Student: The target is desulfoferrodoxin: MARFGDSVNPPEKEGKEKHVPQIEAPSKVKAGEPFQVTVIVGKEVPHPNTVEHHIKWIQVYSKEDGPRGLVHVATFDLGPTYAEPRVTFTMKLEKSSTLYVLEYCNVHGVWDNSFKIEVE

The starting nanobody, numbered sequentially along its chain, is: QVQLVETGGGLVQPGGSLRLSCTASGFTLSGYAMNWVRQAPGKGLEWLSGIMGLSGITYYADSVKGRFTISRDNAKNTLYLQMNSLQPDDTAVYFCAKNPQPATFNKDVDDFDIWGQGTQVTVSS

The two are predicted to dock like this:
């Protein structure tokens, strides 16, 4: 049976990132202490931002170490031509986690990336 | 050859100000989180401040918050530390240091991969 992830575009599919959501965050945080996460699409090669061709949304999920599945962290719905695909938000973690980020280009589909954060 | 070089240290009176510079060669400074760290005589390394490569978001240790300002000039590939209201216990060797991975920040000095040679700051009458 085909899985959702089989059809998501991974970072490896694009050499210089235009669609790869780049994740900037602390790699180590204290439990319960707020920290900031930045996600940028089109860091190296700018992505178009027109009505016809744009990054429509960015979604962030967390996968804690252990048996629990993905937990939704945040969704950013971007107005075409108005909102650049660069978002910064504050979050906390209680356990070490991998952040999984999705972004949707209305022409080129869904792309993902991940970032490991250790809680100390 | 990857290198960080600090300048701008010196002798200053209590209450005075100094601006430290850290020039990078062999890599683009703005691709990485960059940090200032100091070592007072007979003490361990103390992380002071960091600036994130992508966002430019800045972080400060409580001991320097409000007195020190980290900044950078990407055109000159140079990191700065503006130090105001200096006191004798700010006397230390000041280093700039780089986080090893692009777009990654932590303040654990043991994880920094590239360090400058340090510049001496002395605060005394």
């Amino acid at each position: 049976m085909a899985r959702f992830g089989d059809s998501v575009n991974p970072p490896e599919k694009e050499g210089k990132e235009k669609h790869v959501p780049q994740i900037e965050a602390p790699s180590k945080v204290k439990a319960g202490e707020p920290f900031q996460v930045t996600v940028i699409v089109g860091k190296e090669v700018p992505h178009p931002n027109t009505v016809e061709h744009h990054i429509k949304w960015i979604q962030v999920y967390s996968k804690e170490d252990g048996p629990r599945g993905l937990v939704h962290v945040a969704t950013f719905d971007l107005g075409p031509t108005y909102a650049e695909p660069r978002v910064t938000f504050t979050m906390k973690l209680e356990k070490s986690s991998t952040l999984y980020v999705l972004e949707y280009c209305n022409v080129h589909g869904v792309w993902d990336n991940s970032f490991k954060i250790e809680v100390e | 050859q990857v290198q960080l070089v600090e300048t701008g240290g010196g002798l200053v009176q209590p209450g005075g100000s100094l601006r430290l510079s850290c020039t990078a060669s062999g890599f683009t400074l703005s691709g990485y989180a960059m940090n200032w760290v100091r070592q007072a005589p007979g003490k361990g390394l103390e992380w002071l401040s960091g600036i994130m490569g992508l966002s430019g978001i800045t972080y400060y240790a409580d001991s320097v918050k409000g007195r020190f300002t980290i900044s950078r000039d990407n055109a000159k590939n140079t990191l700065y530390l503006q130090m105001n209201s200096l006191q004798p216990d700010d006397t230390a060797v000041y280093f700039c240091a780089k986080n090893p991975q692009p777009a990654t920040f932590n303040k654990d000095v043991d994880d920094f991969d590239i360090w400058g040679q340090g510049t001496q700051v002395t605060v005394s009458s």

Tutor: All structures and binding effects here are model predictions, and experiments might show something different.

Student: Describe how the nanobody binds with aspartate in place of Gly31.

Tutor: It is predicted to bind more tightly than the starting design. Gly31, in CDR1, has no steady contact with the target, whereas aspartate forms a salt bridge with the target's Lys43. That charge pair probably explains the gain, although the binder's Ser55 stops touching target Thr38. This variant becomes the template, the design that the next step builds on.

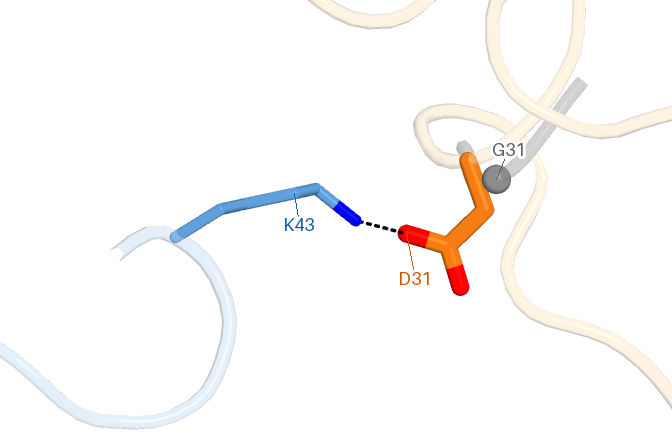
Aspartate in place of Gly31 near target Lys43, with the old residue gray, the new one orange and the target blue. These views use one predicted model apiece and draw its polar contacts as dashes; the text follows the consensus of the predictions, so the two can differ.

Student: Is arginine in place of Ser55 harmful or helpful?

Tutor: Very harmful, the prediction suggests. Ser55, in CDR2, hydrogen-bonds to target Glu24 through both backbone and side chain. The arginine variant has no reliable bound position, so I can only infer that it is too long for this spot.

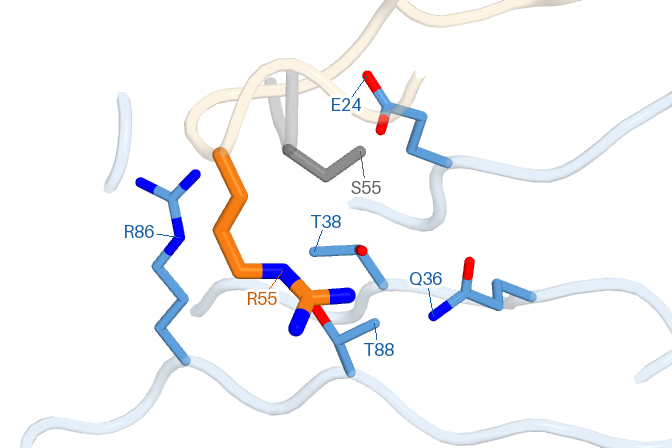
Arginine in place of Ser55, overlaid on the template's pose near target Glu24, Thr38 and Arg86.

Student: What is the expected outcome of tyrosine in place of Leu54 together with glycine in place of Ala103?

Tutor: Probably much improved binding, and both substitutions enter the template. Like leucine, Tyr54 lies against target Ile40 and Lys43 and keeps a backbone bond to Glu24. Its other packing shifts from Gln22 and Glu24 to Thr38 and Arg86, and it hydrogen-bonds to that arginine. In CDR3, Gly103 gives up alanine's packing on target Gln22 and Glu24 but keeps the backbone bond to Ala25. This step alone cannot divide the credit.

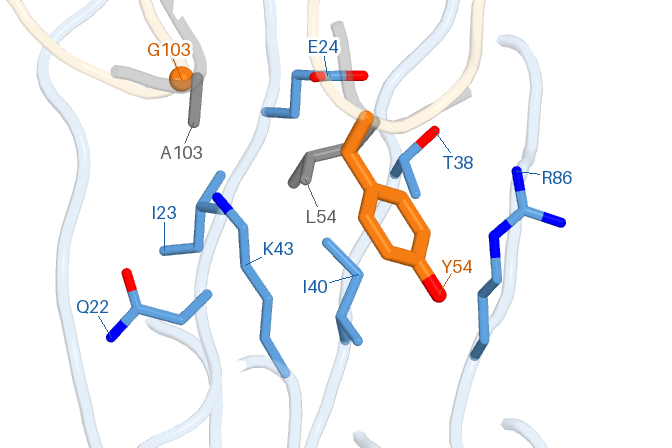
Tyrosine in place of Leu54 and glycine in place of Ala103, with target Glu24, Thr38, Ile40, Lys43 and Arg86.

Student: Do leucine in place of Gly103 and glutamine in place of Phe105 make a weaker binder?

Tutor: Not weaker, just about equivalent in the prediction, so the template stays. Leucine adds packing on target Gln22, Ile23, Glu24 and Lys43. Glutamine touches target Pro26 as phenylalanine does, and both positions keep their backbone bonds. The substitutions could each be neutral, or their effects could cancel.

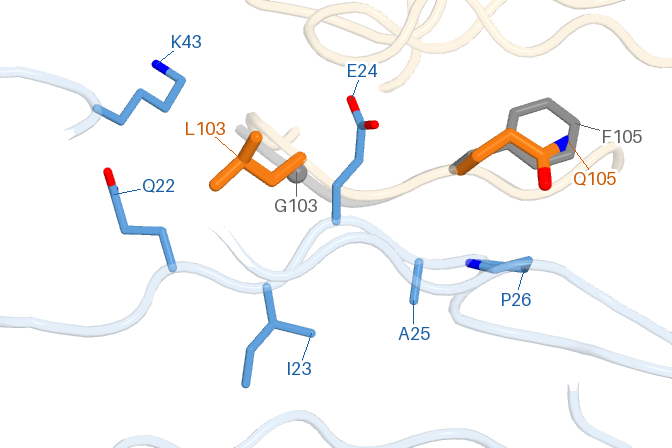
Leucine in place of Gly103 and glutamine in place of Phe105, with target Gln22 through Pro26 and Lys43.

Student: How does the variant with arginine in place of Tyr54 compare with the template?

Tutor: It is predicted to bind far more weakly. No dependable complex emerges, but tyrosine sits against target Lys43 and Arg86, where another positive charge would plausibly be repelled.

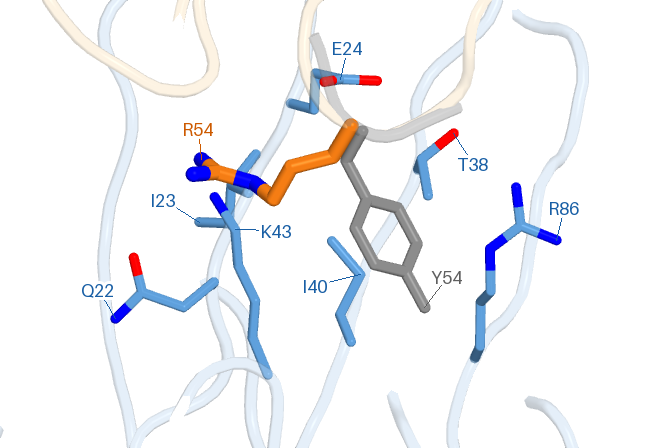
Arginine in place of Tyr54, overlaid on the template's pose near target Ile40, Lys43 and Arg86.

Student: Does arginine in place of Gly103 help or harm?

Tutor: It harms predicted binding greatly. Arginine keeps the backbone bond to target Ala25, hydrogen-bonds to Gln22 and lies along Gln22, Ile23 and Glu24. These added contacts do not explain the loss.

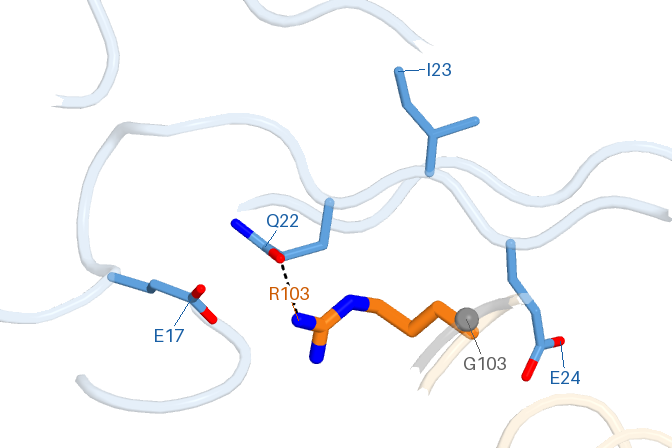
Arginine in place of Gly103, with target Glu17, Gln22, Ile23 and Glu24.

Student: What should I expect from alanine in place of Gly103?

Tutor: Sharply diminished binding is expected. Alanine retains the bond to target Ala25 and adds contact with Glu24. This reversal isolates position 103 and shows that glycine matters when Tyr54 is present. Glycine may permit a favorable loop shape, but simple crowding is a poor explanation, since leucine is tolerated alongside Gln105.

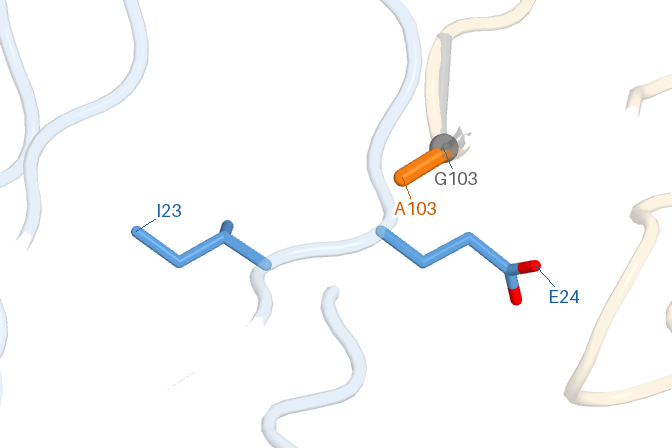
Alanine in place of Gly103, with target Ile23 and Glu24.

Student: I wonder whether lysine in place of Asn106 makes a weaker binder.

Tutor: Yes, a much weaker one, as modelled. Asn106 hydrogen-bonds to target Ser27 and rests against Lys28, while lysine merely touches Ser27. The binder's Phe105 gains a backbone bond to that serine, but its Asp111 loses a salt bridge to target Lys28, and its Thr104 leaves target Phe115. A positive charge near Lys28 may unsettle the loop.

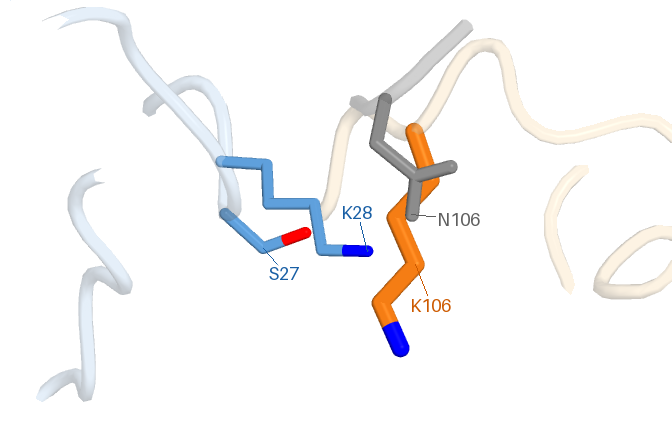
Lysine in place of Asn106, with target Ser27 and Lys28.

Student: Describe binding with phenylalanine in place of Gly53.

Tutor: Computed binding is far weaker than the template's. Gly53 bonds to target Glu24 through its backbone, and the variant cannot be placed with confidence. A bulky ring may prevent that close approach or distort CDR2.

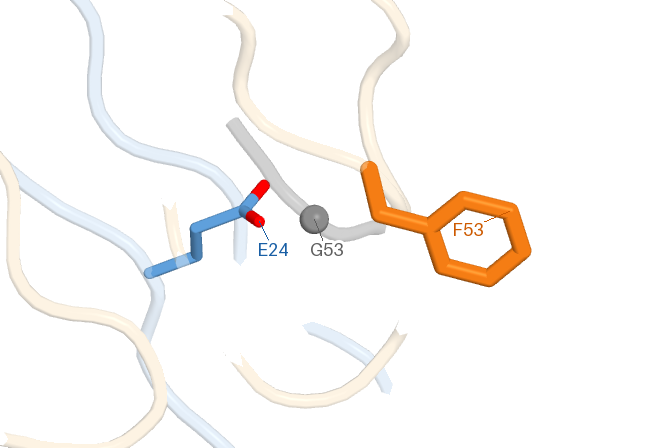
Phenylalanine in place of Gly53, with target Glu24.

Student: Is threonine in place of Ser55 helpful or harmful?

Tutor: Strongly harmful, by the prediction. Threonine preserves both kinds of hydrogen bond to target Glu24 and presses against Glu24 and Thr38, while the binder's Tyr54 loses its contact with Thr38. Even an extra methyl group seems enough to disturb the neighboring fit.

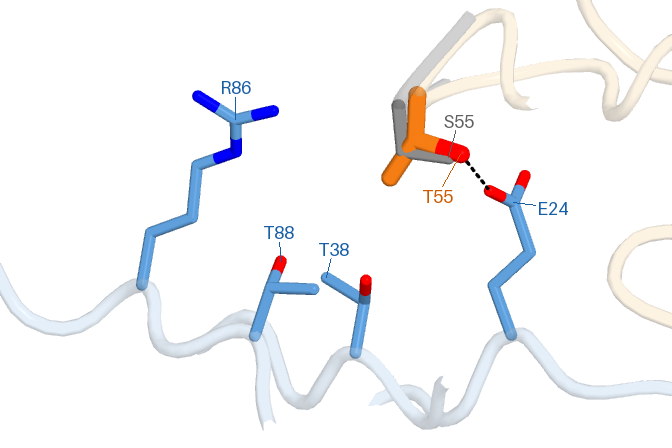
Threonine in place of Ser55, with target Glu24, Thr38, Arg86 and Thr88.

Student: What is the likely outcome of histidine in place of Tyr54 plus glutamate in place of Gly103?

Tutor: Greatly diminished binding is predicted, with no trustworthy bound arrangement. Histidine may not replace tyrosine's contacts around target Thr38 and Arg86, and glutamate may be repelled by target Glu24. Either or both could be responsible.

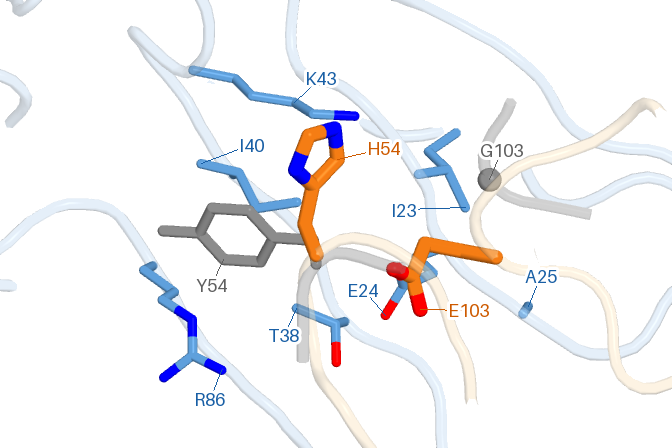
Histidine in place of Tyr54 and glutamate in place of Gly103, overlaid on the template's pose near target Glu24, Ala25, Thr38 and Arg86.

Student: Does serine in place of Thr104 make binding weaker?

Tutor: Not weaker; it is predicted to be stronger, in fact, and Ser104 joins the template. Both residues lie against target Phe115, so the contacts leave the gain unexplained. Serine keeps the hydroxyl without threonine's branching methyl, which might let the loop settle more easily.

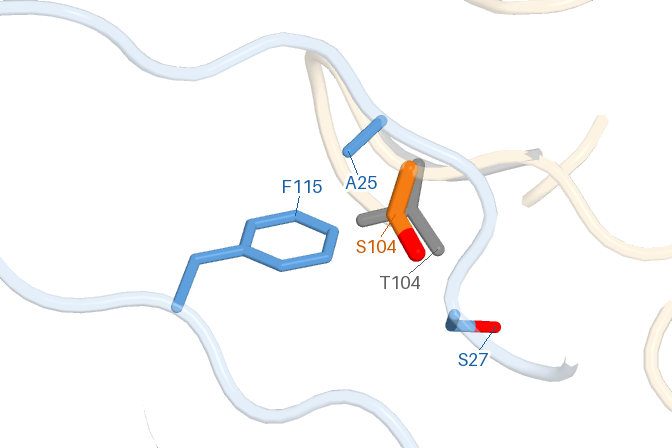
Serine in place of Thr104, with target Ala25, Ser27 and Phe115.

Student: How does the binder fare with histidine in place of Tyr54 and leucine in place of Phe105?

Tutor: It is modelled as binding far more weakly than the template. Histidine gains a hydrogen bond to target Glu24, but loses Thr38 and bonds to Arg86 through the backbone instead. Leucine keeps the backbone bonds to target Ala25 and Ser27 but loses Pro26. The binder's Tyr59 now touches that proline, its Met52 no longer does, and its Gly53 loses the bond to target Glu24. Neither substitution can be blamed alone.

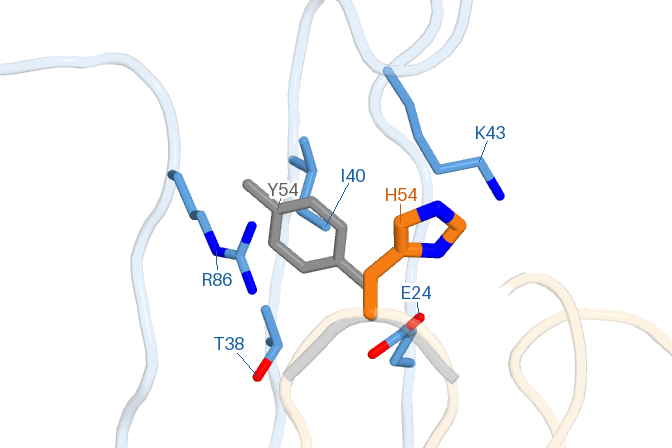
Histidine in place of Tyr54, with target Glu24, Thr38, Ile40, Lys43 and Arg86.

Student: Is tryptophan in place of Ser104 harmful or helpful?

Tutor: Harmful, going by the prediction. Tryptophan touches target Ser27 as well as Phe115, but the binder's Asn106 loses contact with target Lys28. The binder's Tyr54 also gains packing on target Gln22, Ile23 and Glu24 while losing its hydrogen bond to Arg86. The large ring may shift how the whole nanobody sits.

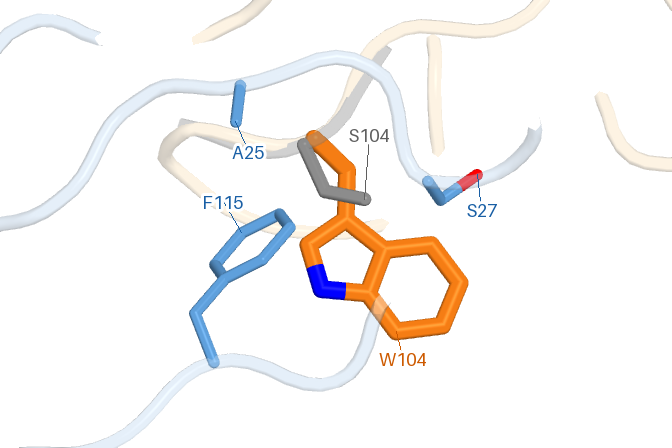
Tryptophan in place of Ser104, with target Ala25, Ser27 and Phe115.

Student: What is the expected outcome of lysine in place of Met52?

Tutor: Probably much diminished binding. Met52 lies across target Glu24, Ala25 and Pro26, and the lysine variant finds no convincing placement. Although Glu24 offers an opposite charge, this position seems to need methionine's nonpolar packing.

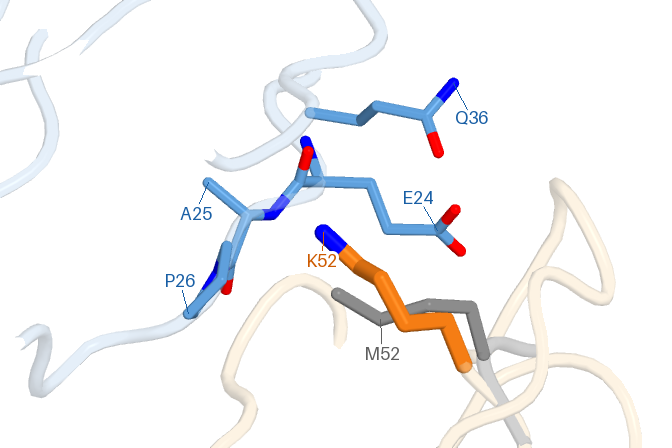
Lysine in place of Met52, overlaid on the template's pose near target Glu24, Ala25 and Pro26.

Student: Could you tell me whether asparagine in place of Ser55 weakens binding?

Tutor: Yes, predicted binding is far weaker. Asparagine still bonds to target Glu24 and adds a hydrogen bond to Thr38. However, the binder's Gly53 loses its bond to Glu24, and its Met52 loses target Pro26. As with threonine, a larger residue here appears to gain contacts at its neighbors' expense.

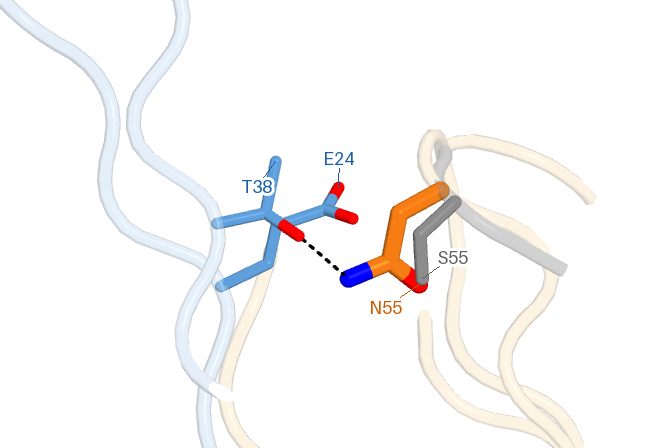
Asparagine in place of Ser55, with target Glu24 and Thr38.

Student: Describe how the variant with glutamate in place of Ile57 binds.

Tutor: Far more weakly than the template, according to the prediction. Isoleucine rests against target Gln36, which glutamate only grazes. The binder also loses Met52's contact with target Pro26 and Asp111's salt bridge to target Lys28, while Tyr54 switches to a backbone bond with target Arg86. Exchanging nonpolar packing for a charge may disturb both loops.

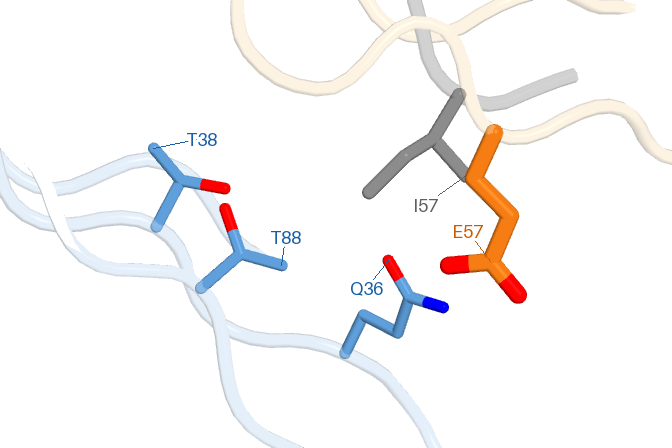
Glutamate in place of Ile57, with target Gln36, Thr38 and Thr88.

Student: Are phenylalanine in place of Met52 and alanine in place of Gly103 harmful or helpful together?

Tutor: Very harmful to computed binding. Phenylalanine covers the same target residues as methionine, alanine adds contact with target Glu24, and the binder's Tyr54 again switches to a backbone bond with target Arg86. Alanine alone is costly in an earlier template, so phenylalanine's own effect remains unclear.

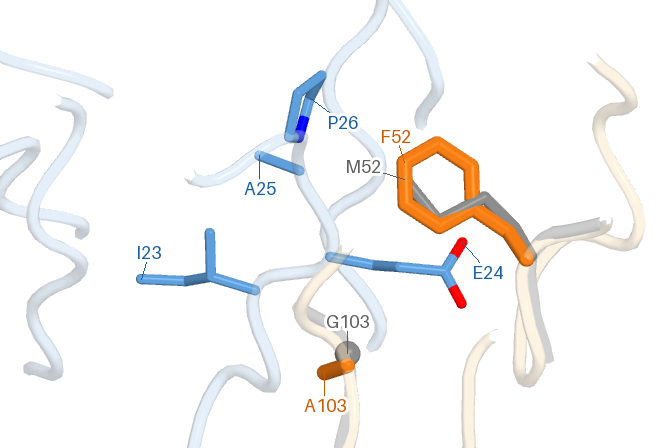
Phenylalanine in place of Met52 and alanine in place of Gly103, with target Ile23 through Pro26.

Student: Which design ranks best overall?

Tutor: The template carrying Asp31, Tyr54, Gly103 and Ser104, which is predicted to bind far better than the starting design: QVQLVETGGGLVQPGGSLRLSCTASGFTLSDYAMNWVRQAPGKGLEWLSGIMGYSGITYYADSVKGRFTISRDNAKNTLYLQMNSLQPDDTAVYFCAKNPQPGSFNKDVDDFDIWGQGTQVTVSS

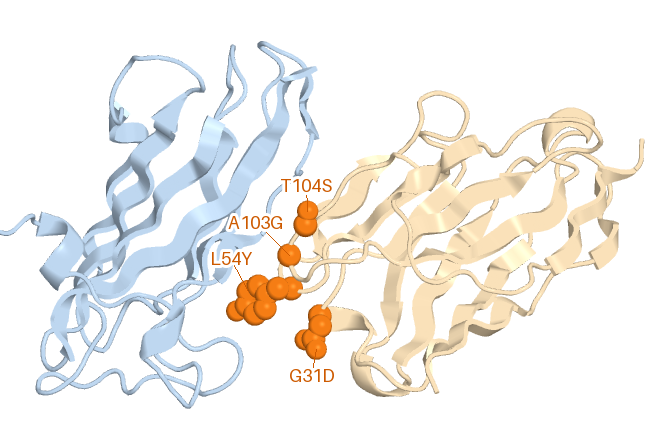
The final complex, with the target pale blue, the binder pale orange and the side chains that differ from the start as orange spheres.

Student: What does this target want from a binder?

Tutor: The predictions favor backbone hydrogen bonds along the target's stretch from Glu24 to Ser27. In CDR2, Gly53, Tyr54 and Ser55 hold target Glu24, while in CDR3, Gly103 bonds to target Ala25 and Phe105 to both Ala25 and Ser27. Small residues do well here: glycine at binder positions 53 and 103, and serine at 55 and 104.

Around that core, they favor tyrosine at 54 against target Thr38, Ile40, Lys43 and Arg86, nonpolar packing from Met52 and Ile57, and neutral, polar Asn106 beside target Ser27. Acidic residues suit the target's lysines. Asp108 and Asp111 pair with Lys28, and Asp31 pairs with Lys43 when introduced, though that bridge is not evident in the final complex.

The predictions argue against positive charge at binder positions 52, 54, 55, 103 and 106, glutamate at 57, and extra bulk at 53, 55 and 104. Additional contacts are no guarantee of better predicted binding, especially when neighboring residues lose theirs.